# A minibinder for a Priestia tetratricopeptide repeat protein

One tyrosine on the target, a tetratricopeptide repeat protein from Priestia, is met by both contact helices of this 65-residue minibinder.

Target sequence: MIQIDPEKQVRMEKYKTKSDECFGNNDYETSIDLLVQAWGEIPQPKGLYPDTYNIVRDIIDTFTVIKNYKSAKQWLNHLYTSDFERIDDGEREFLSGTIYYELGELNVAKEFFDIANKKSEGRSFEGQDVKYIKLLKGS

Starting binder: PTVREIMLYNTFKELIENDPPTEDSVEFLKKFLDFIKYEADPDFDEKIEELEEALEEFEEEYEAQ

Computed backbone of the complex, before any changes:
């Protein structure tokens, strides 16, 4: 159980709070910048710290909201290098699949969706755009 | 190998090359390698062996300090 230095913890939490406020005001680019600053407060190796996964996931999700899938793709590896206790929920694979789908790399997207589906028993696709589950079930 | 497997391999190599050997980074990379082994198909075994060798060298650098 590694703990972030108290000063870094306070700054990280402040950045996360401001990012949420910006997101609620549809200022997504500022929200992303603040999330990246929160991520920057986490010391190396970032993957040992409990906050890393959710911050990276939020960065990816916000890039998806503004349809910047190329930038979202660059953060996928950081999602895989954190929170090794939750490797079987399929979230990493589903998010990766959606990003590759939106970039037009459908064969790669299907690779990820197959794994997401197996891990989550379909739950990853609930409430999501039907195009994703259609790719998985189509040939 | 899948794009996921290649991404994991490249990410591990990047970390080994850029991070200093510390107790924490050795612990992290051991956990990450275990994750990669769990996720990868058997046809990725040669790449896994490469990562194991790299981790051994990384840990030796840490122990030599």
């Amino acid at each position: 159980m590694i703990q972030i230095d108290p000063e870094k913890q306070v700054r990280m939490e402040k950045y996360k709070t401001k990012s949420d406020e910006c997101f609620g005001n549809n200022d997504y680019e500022t929200s992303i910048d603040l999330l990246v600053q929160a991520w920057g407060e986490i010391p190396q190796p970032k993957g040992l710290y409990p906050d890393t996964y959710n911050i990276v996931r939020d960065i990816i999700d916000t890039f998806t909201v503004i349809k910047n899938y190329k930038s979202a793709k660059q953060w996928l590896n950081h999602l895989y290098t954190s929170d090794f206790e939750r490797i079987d929920d399929g979230e990493r694979e589903f998010l990766s699949g959606t990003i590759y789908y939106e970039l037009g790399e459908l064969n790669v997207a299907k690779e990820f969706f197959d794994i997401a589906n197996k891990k989550s028993e379909g739950r990853s696709f609930e409430g999501q755009d039907v195009k994703y589950i259609k790719l998985l079930k189509g040939s | 190998p899948t794009v996921r497997e290649i991404m994991l391999y490249n990410t591990f190599k990047e970390l080994i090359e850029n991070d200093p050997p510390t107790e924490d980074s050795v612990e992290f990379l051991k956990k990450f390698l275990d994750f990669i082994k769990y996720e990868a198909d058997p046809d990725f075994d040669e790449k896994i062996e490469e990562l194991e060798e790299a981790l051994e060298e990384f840990e030796e650098e840490y122990e030599a300090q």

That tyrosine is Tyr80. Binder helix 1 runs across it to the target's Val108 and Phe112, while helix 2 covers the target's Pro45, Leu48, Phe84 and Ile87. All structures and binding effects described here come from a predictive model, not from experiments. Each mutant is made from, and compared with, the best design so far, called the template.

## The charged rim and the Phe84 patch

R4K changes an arginine that lies against target Tyr80, Phe112 and Ile115 and forms a salt bridge with Glu93, close to the like-charged Lys119. Predicted binding is improved, and this mutant becomes the template. Lysine keeps the bridge and the aromatic contacts but leaves Ile115, and binder Thr2 leaves target Glu111. Its smaller charged tip may suit this mixed-charge site, though the contacts show no obvious gain.

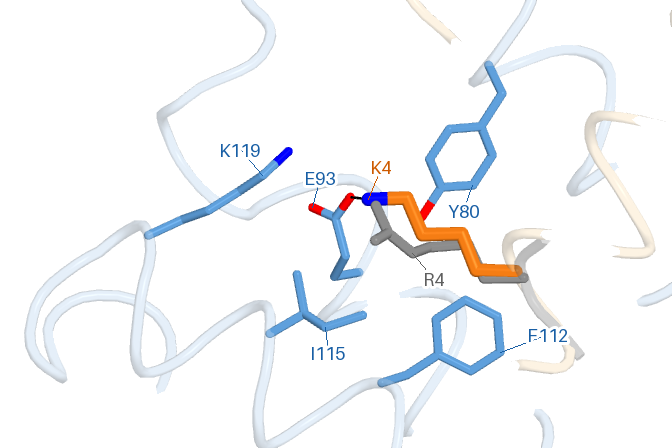
R4K, with the old side chain in gray, the new one in orange, and target Tyr80, Glu93, Phe112, Ile115 and Lys119 in blue. These views use one predicted model apiece and draw its polar contacts as dashes; a bond that most other predictions lack is treated as absent in the text.

S25N+E27K+F28W+K31Y alters helix 2. Binder Phe28 rests on target Pro45, Gly47, Leu48, Thr81 and Phe84, binder Lys31 shares Phe84, and the other two positions only graze the target. The modelled interaction gets weaker. Tryptophan keeps the patch and hydrogen-bonds to the Thr81 backbone, and tyrosine adds Leu48, so the contacts do not explain the decline.

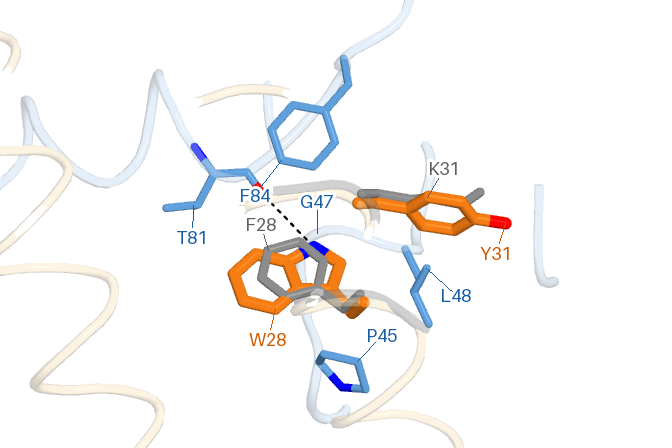
F28W+K31Y beside target Pro45, Gly47, Leu48, Thr81 and Phe84.

K4Y+T11L+F28Y replaces the salt-bridging lysine, a threonine hydrogen-bonded to target Asn77, and the phenylalanine on the patch. The mutant is far less likely to bind, by the model. Binder Tyr4 offers target Glu93 only a hydrogen bond, the leucine touches Asn77 without bonding, and binder Tyr28 bonds to the backbone of target Thr81. Losing the charge pair is one plausible cause.

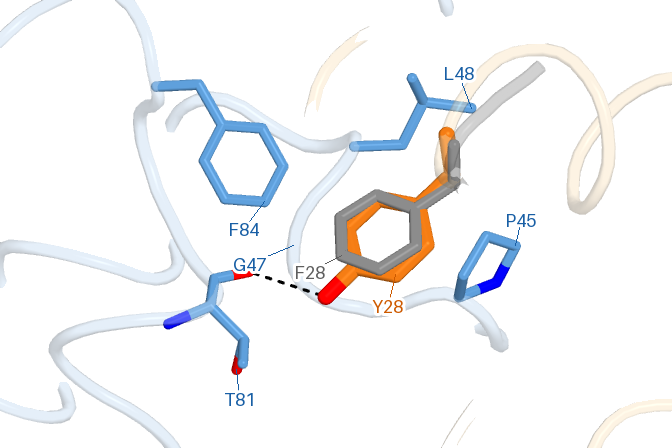
F28Y with target Pro45, Leu48, Thr81 and Phe84.

## Around Tyr80 and along the helix flanks

In M7F+T11L+D24N+E39N, the old methionine touches target Leu76, Asn77 and Tyr80, the threonine bonds to Asn77, the aspartate meets Pro45 and Leu48, and the glutamate pairs with Lys119. The set is predicted to be tolerated, with no real gain, and the template stays. Most packing persists, and binder Asn39 hydrogen-bonds to target Lys119. Leucine's added contact with target Thr81 may help offset lost packing on Leu76 and Ile87.

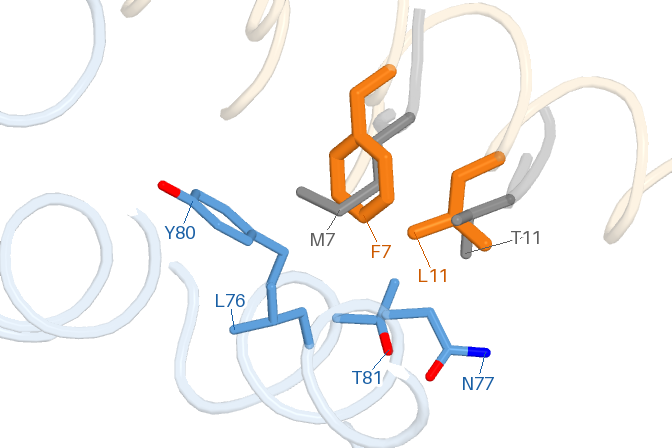
M7F+T11L near target Leu76, Asn77, Tyr80 and Thr81.

K4F+L8I+F28Y+Y38W revisits binder Lys4 and Phe28, along with a leucine on target Tyr80 and a tyrosine on target Ile87. Predicted binding is greatly reduced. Binder Phe4 retains the aromatic contacts but cannot pair with target Glu93, and the tryptophan leaves Ile87. Either loss could contribute; the other two positions keep their packing.

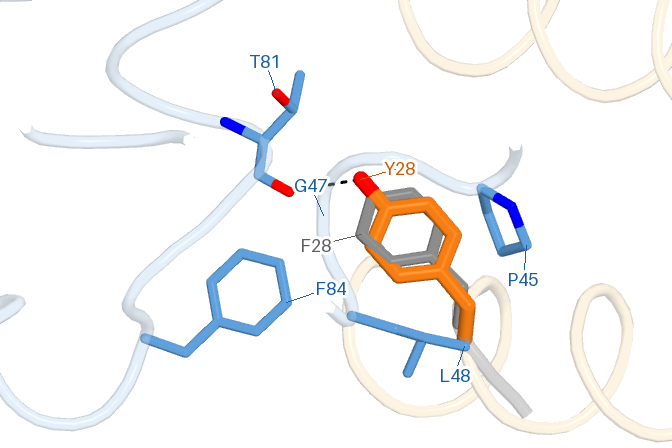
F28Y against target Pro45, Gly47, Leu48, Thr81 and Phe84.

K4Y+S25R+F28M+K31I again exchanges the bridging lysine and the patch phenylalanine, plus a serine skimming target Pro45 and a lysine on target Phe84. The combination is predicted to be very damaging. The arginine settles on Pro45, but the methionine misses target Thr81, and a hydrogen bond replaces the salt bridge to Glu93. This again suggests that binder position 4 needs its charge, although no aromatic is tested there alone.

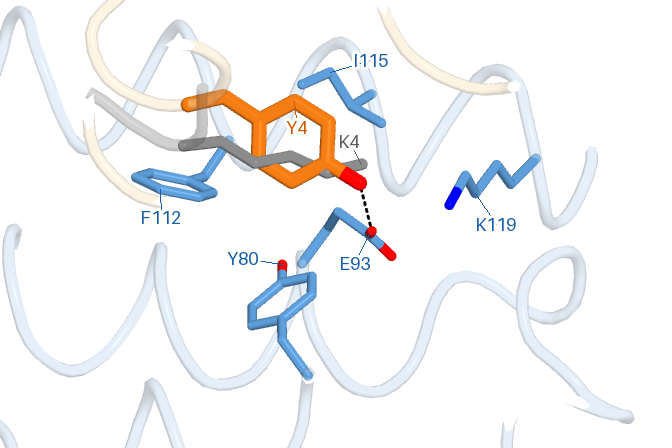
K4Y among target Tyr80, Glu93, Phe112, Ile115 and Lys119.

N18E changes a helix 1 asparagine with no lasting target contact. Predicted binding is essentially unchanged, and the mutation is not kept. The glutamate also finds no partner, which probably explains why its charge matters little.

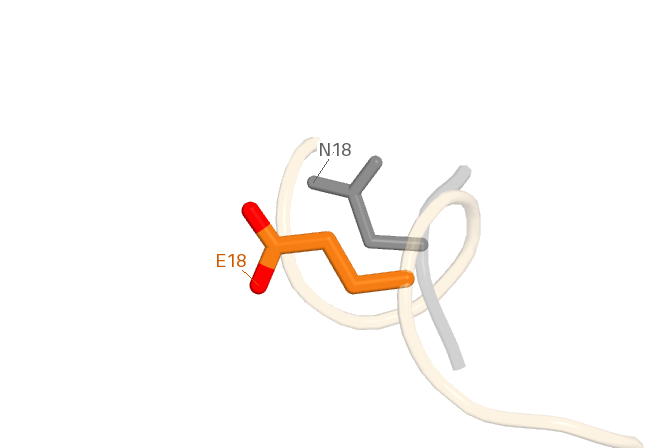
N18E, with no target residue near enough to draw.

L8E+D24E+E27I affects the leucine on target Tyr80, the aspartate on Pro45 and Leu48, and a glutamate at the fringe of Leu48. The modelled interaction gets much weaker. Contacts at binder positions 24 and 27 stay as they are, whereas binder Glu8 hardly reaches the target tyrosine. Putting a carboxylate where leucine covered an aromatic ring is the likeliest cost.

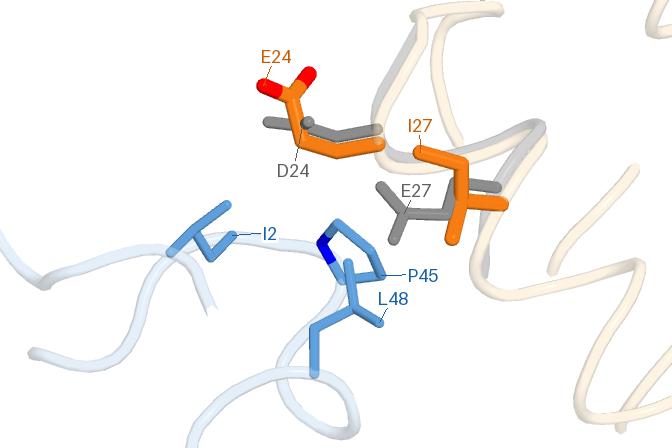
D24E+E27I near target Ile2, Pro45 and Leu48.

## Helix 2 and the target's loops

D24N+F35V+D43S changes that same aspartate, a phenylalanine spanning target Tyr80, Phe84 and Ile87, and a helix 3 aspartate outside the interface. By the model this mutant is more likely to bind, and all three mutations enter the template. The asparagine adds target Ile2, the valine gives up Tyr80, and binder Tyr38 now lies against target Asp88. Shedding negative charge from an acidic binder may help, but no mutation is isolated.

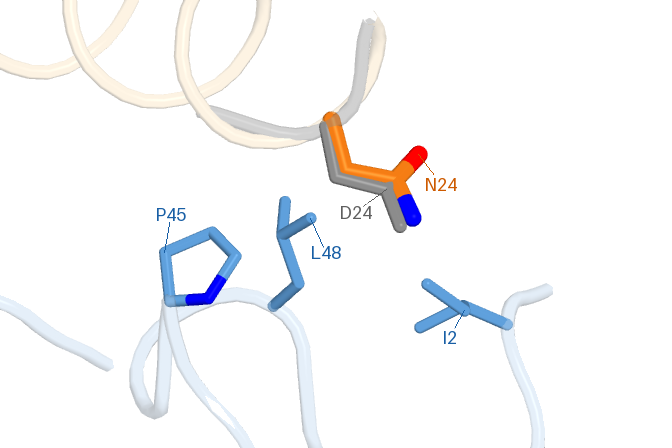
D24N with target Ile2, Pro45 and Leu48.

L15T+F28R+K31M+F32M replaces a leucine that brushes target Thr81, the lysine on target Phe84, and two phenylalanines that each touch both. Predicted binding falls sharply. The model cannot place the binder reliably, so new contacts cannot be read. Removing both rings and bringing a charge to a largely nonpolar patch probably undermines helix 2.

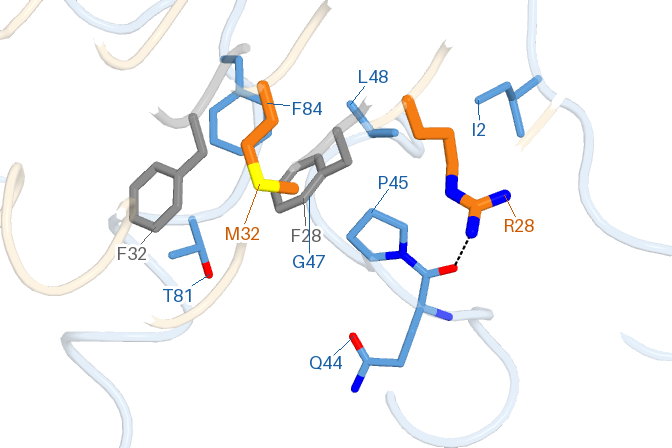
F28R+F32M with target residues including Pro45, Leu48, Thr81 and Phe84.

M7H+F32V+V35W+Y38N takes in the methionine beside target Tyr80 and helix 2 residues that together cover target Thr81, Phe84, Ile87 and Asp88. It is predicted to be severely damaging. No dependable arrangement of the complex emerges, leaving the cause uncertain; packing may be disturbed on both helices at once.

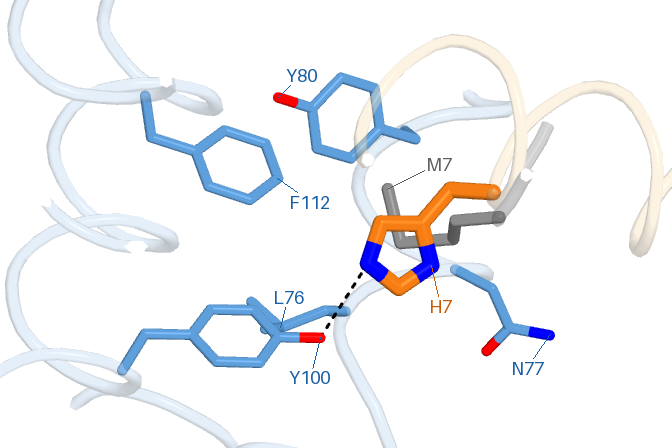
M7H with target Leu76, Asn77, Tyr80, Tyr100 and Phe112.

In D19S+F28L+V35F+E39R, the outgoing aspartate grazes target Gln44, the phenylalanine fills the patch, the valine touches target Phe84 and Ile87, and the glutamate pairs with target Lys119. Binding becomes less likely in the model. Binder Phe35 regains target Tyr80 and the arginine pairs with target Asp88, but the Lys119 bridge is gone and the leucine falls short of target Thr81. These losses may outweigh the gains.

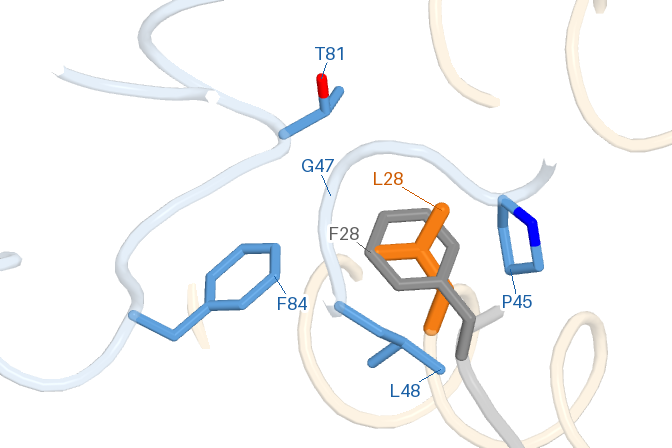
F28L beside target Pro45, Leu48, Thr81 and Phe84.

K4R+F28M+K31H+Y38E changes the bridging lysine, two residues on target Phe84, and the tyrosine that touches target Ile87 and hydrogen-bonds to Asp88. Predicted binding is reduced. The glutamate sits near the like-charged Asp88, and methionine again misses target Thr81. Both may hurt, as may the return of arginine, already less favored than lysine on its own.

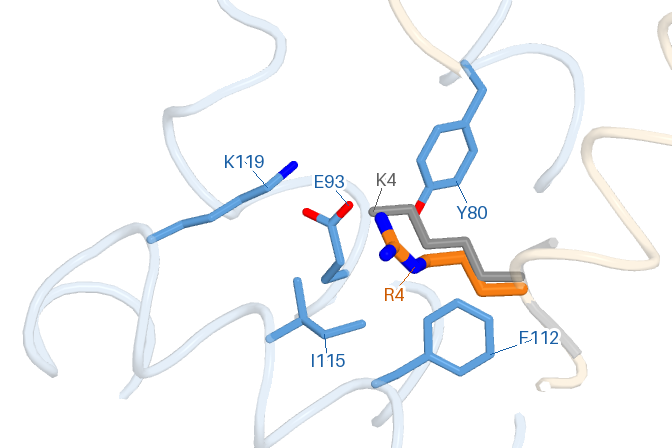
K4R among target Tyr80, Glu93, Phe112, Ile115 and Lys119.

## The Val108 corner and the Arg92 edge

V3A+N24D+V35F+Y38R alters a valine on target Val108 and Phe112, the asparagine on target Ile2, Pro45 and Leu48, and the two residues on target Ile87. The modelled interaction is about as strong as before, so the template stands. Alanine loses Phe112 but keeps a backbone hydrogen bond to target Glu111, and aspartate loses Ile2. In possible compensation, phenylalanine reaches target Tyr80 and Arg92, and the new arginine pairs with target Glu85.

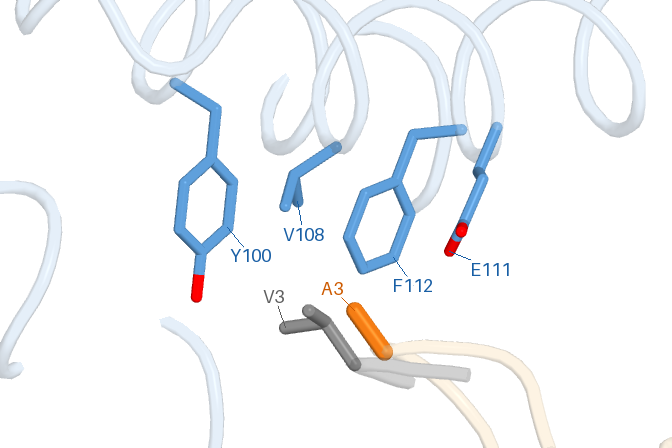
V3A near target Tyr100, Val108, Glu111 and Phe112.

T11I+V26I+V35F+Y38K replaces the threonine bonded to target Asn77, a valine without a target partner, and again the two residues on Ile87. The set is predicted to be advantageous and becomes the template. Binder Ile11 touches Asn77 without the bond, and binder Lys38 scarcely meets the target. Binder Phe35 spans target Tyr80, Phe84, Ile87 and Arg92, while binder Glu27 and Lys31 close onto target Leu48. Broader helix 2 packing may help, but F35 is also restored in mutants that bring no gain, so it cannot take sole credit.

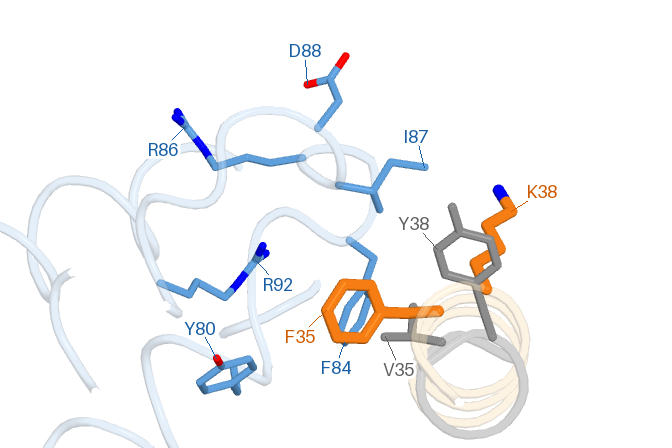
V35F+Y38K with target Tyr80, Phe84, Arg86, Ile87, Asp88 and Arg92.

V3L+L8F+I11L exchanges the nonpolar helix 1 residues on target Val108 and Phe112, on Tyr80, and on Asn77, respectively. The modelled interaction weakens, and the mutations are dropped. Binder Leu3 loses target Phe112, while the other two keep their partners. This face may be sensitive to side-chain shape as well as hydrophobicity.

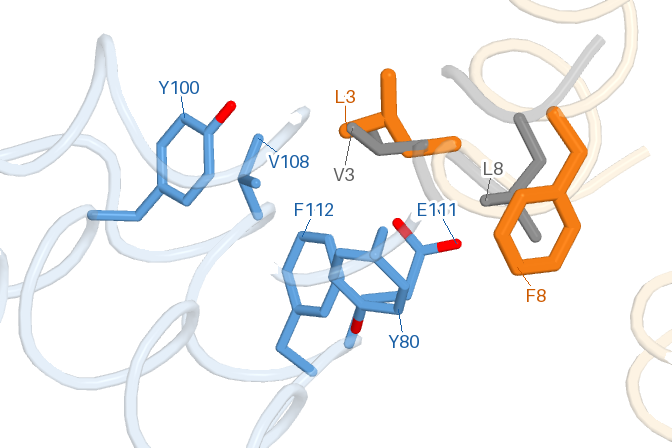
V3L+L8F near target Tyr80, Val108, Glu111 and Phe112.

## The interface as a whole

The best design carries R4K+T11I+D24N+V26I+Y38K+D43S. Its predicted binding is far better than that of the starting binder, and the model is confident of its interface.

Final binder: PTVKEIMLYNIFKELIENDPPTENSIEFLKKFLDFIKKEADPSFDEKIEELEEALEEFEEEYEAQ

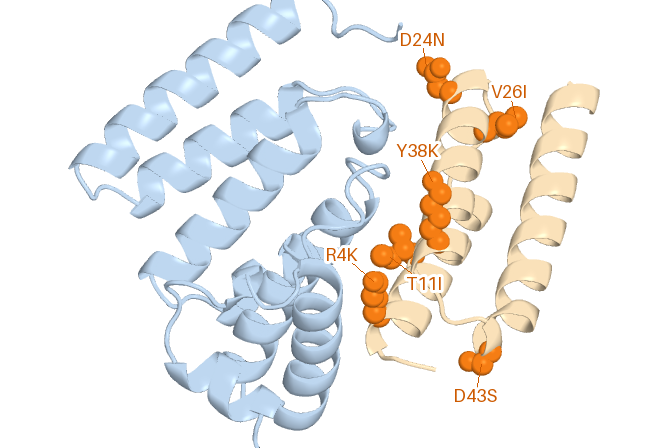
The final complex, with the target pale blue, the binder pale orange, and side chains that differ from the start as orange spheres.

On binder helix 1, the predictions favor lysine at position 4, lying on target Tyr80 and Phe112 and pairing with Glu93. Its edge over arginine is the only preference established by a single mutation; the rest are inferred from combinations. Valine at 3 suits the target's Val108 corner, methionine at 7 and leucine at 8 cover Tyr80, and position 11 can meet target Asn77 without a hydrogen bond.

On helix 2, they favor phenylalanines at 28 and 32 over target Thr81 and Phe84. Every mutant replacing binder Phe28 has reduced predicted binding, even when it adds a hydrogen bond. Position 35 accepts phenylalanine or valine, with the ring reaching further. The best design also has a neutral asparagine at 24 and a glutamate at 39 paired with target Lys119, and position 38 tolerates a positive charge.

The predictions argue against uncharged aromatics at binder position 4, stripping the rings from 28 and 32, an acid at 8 or 38, and enlarging 3 and 8 together.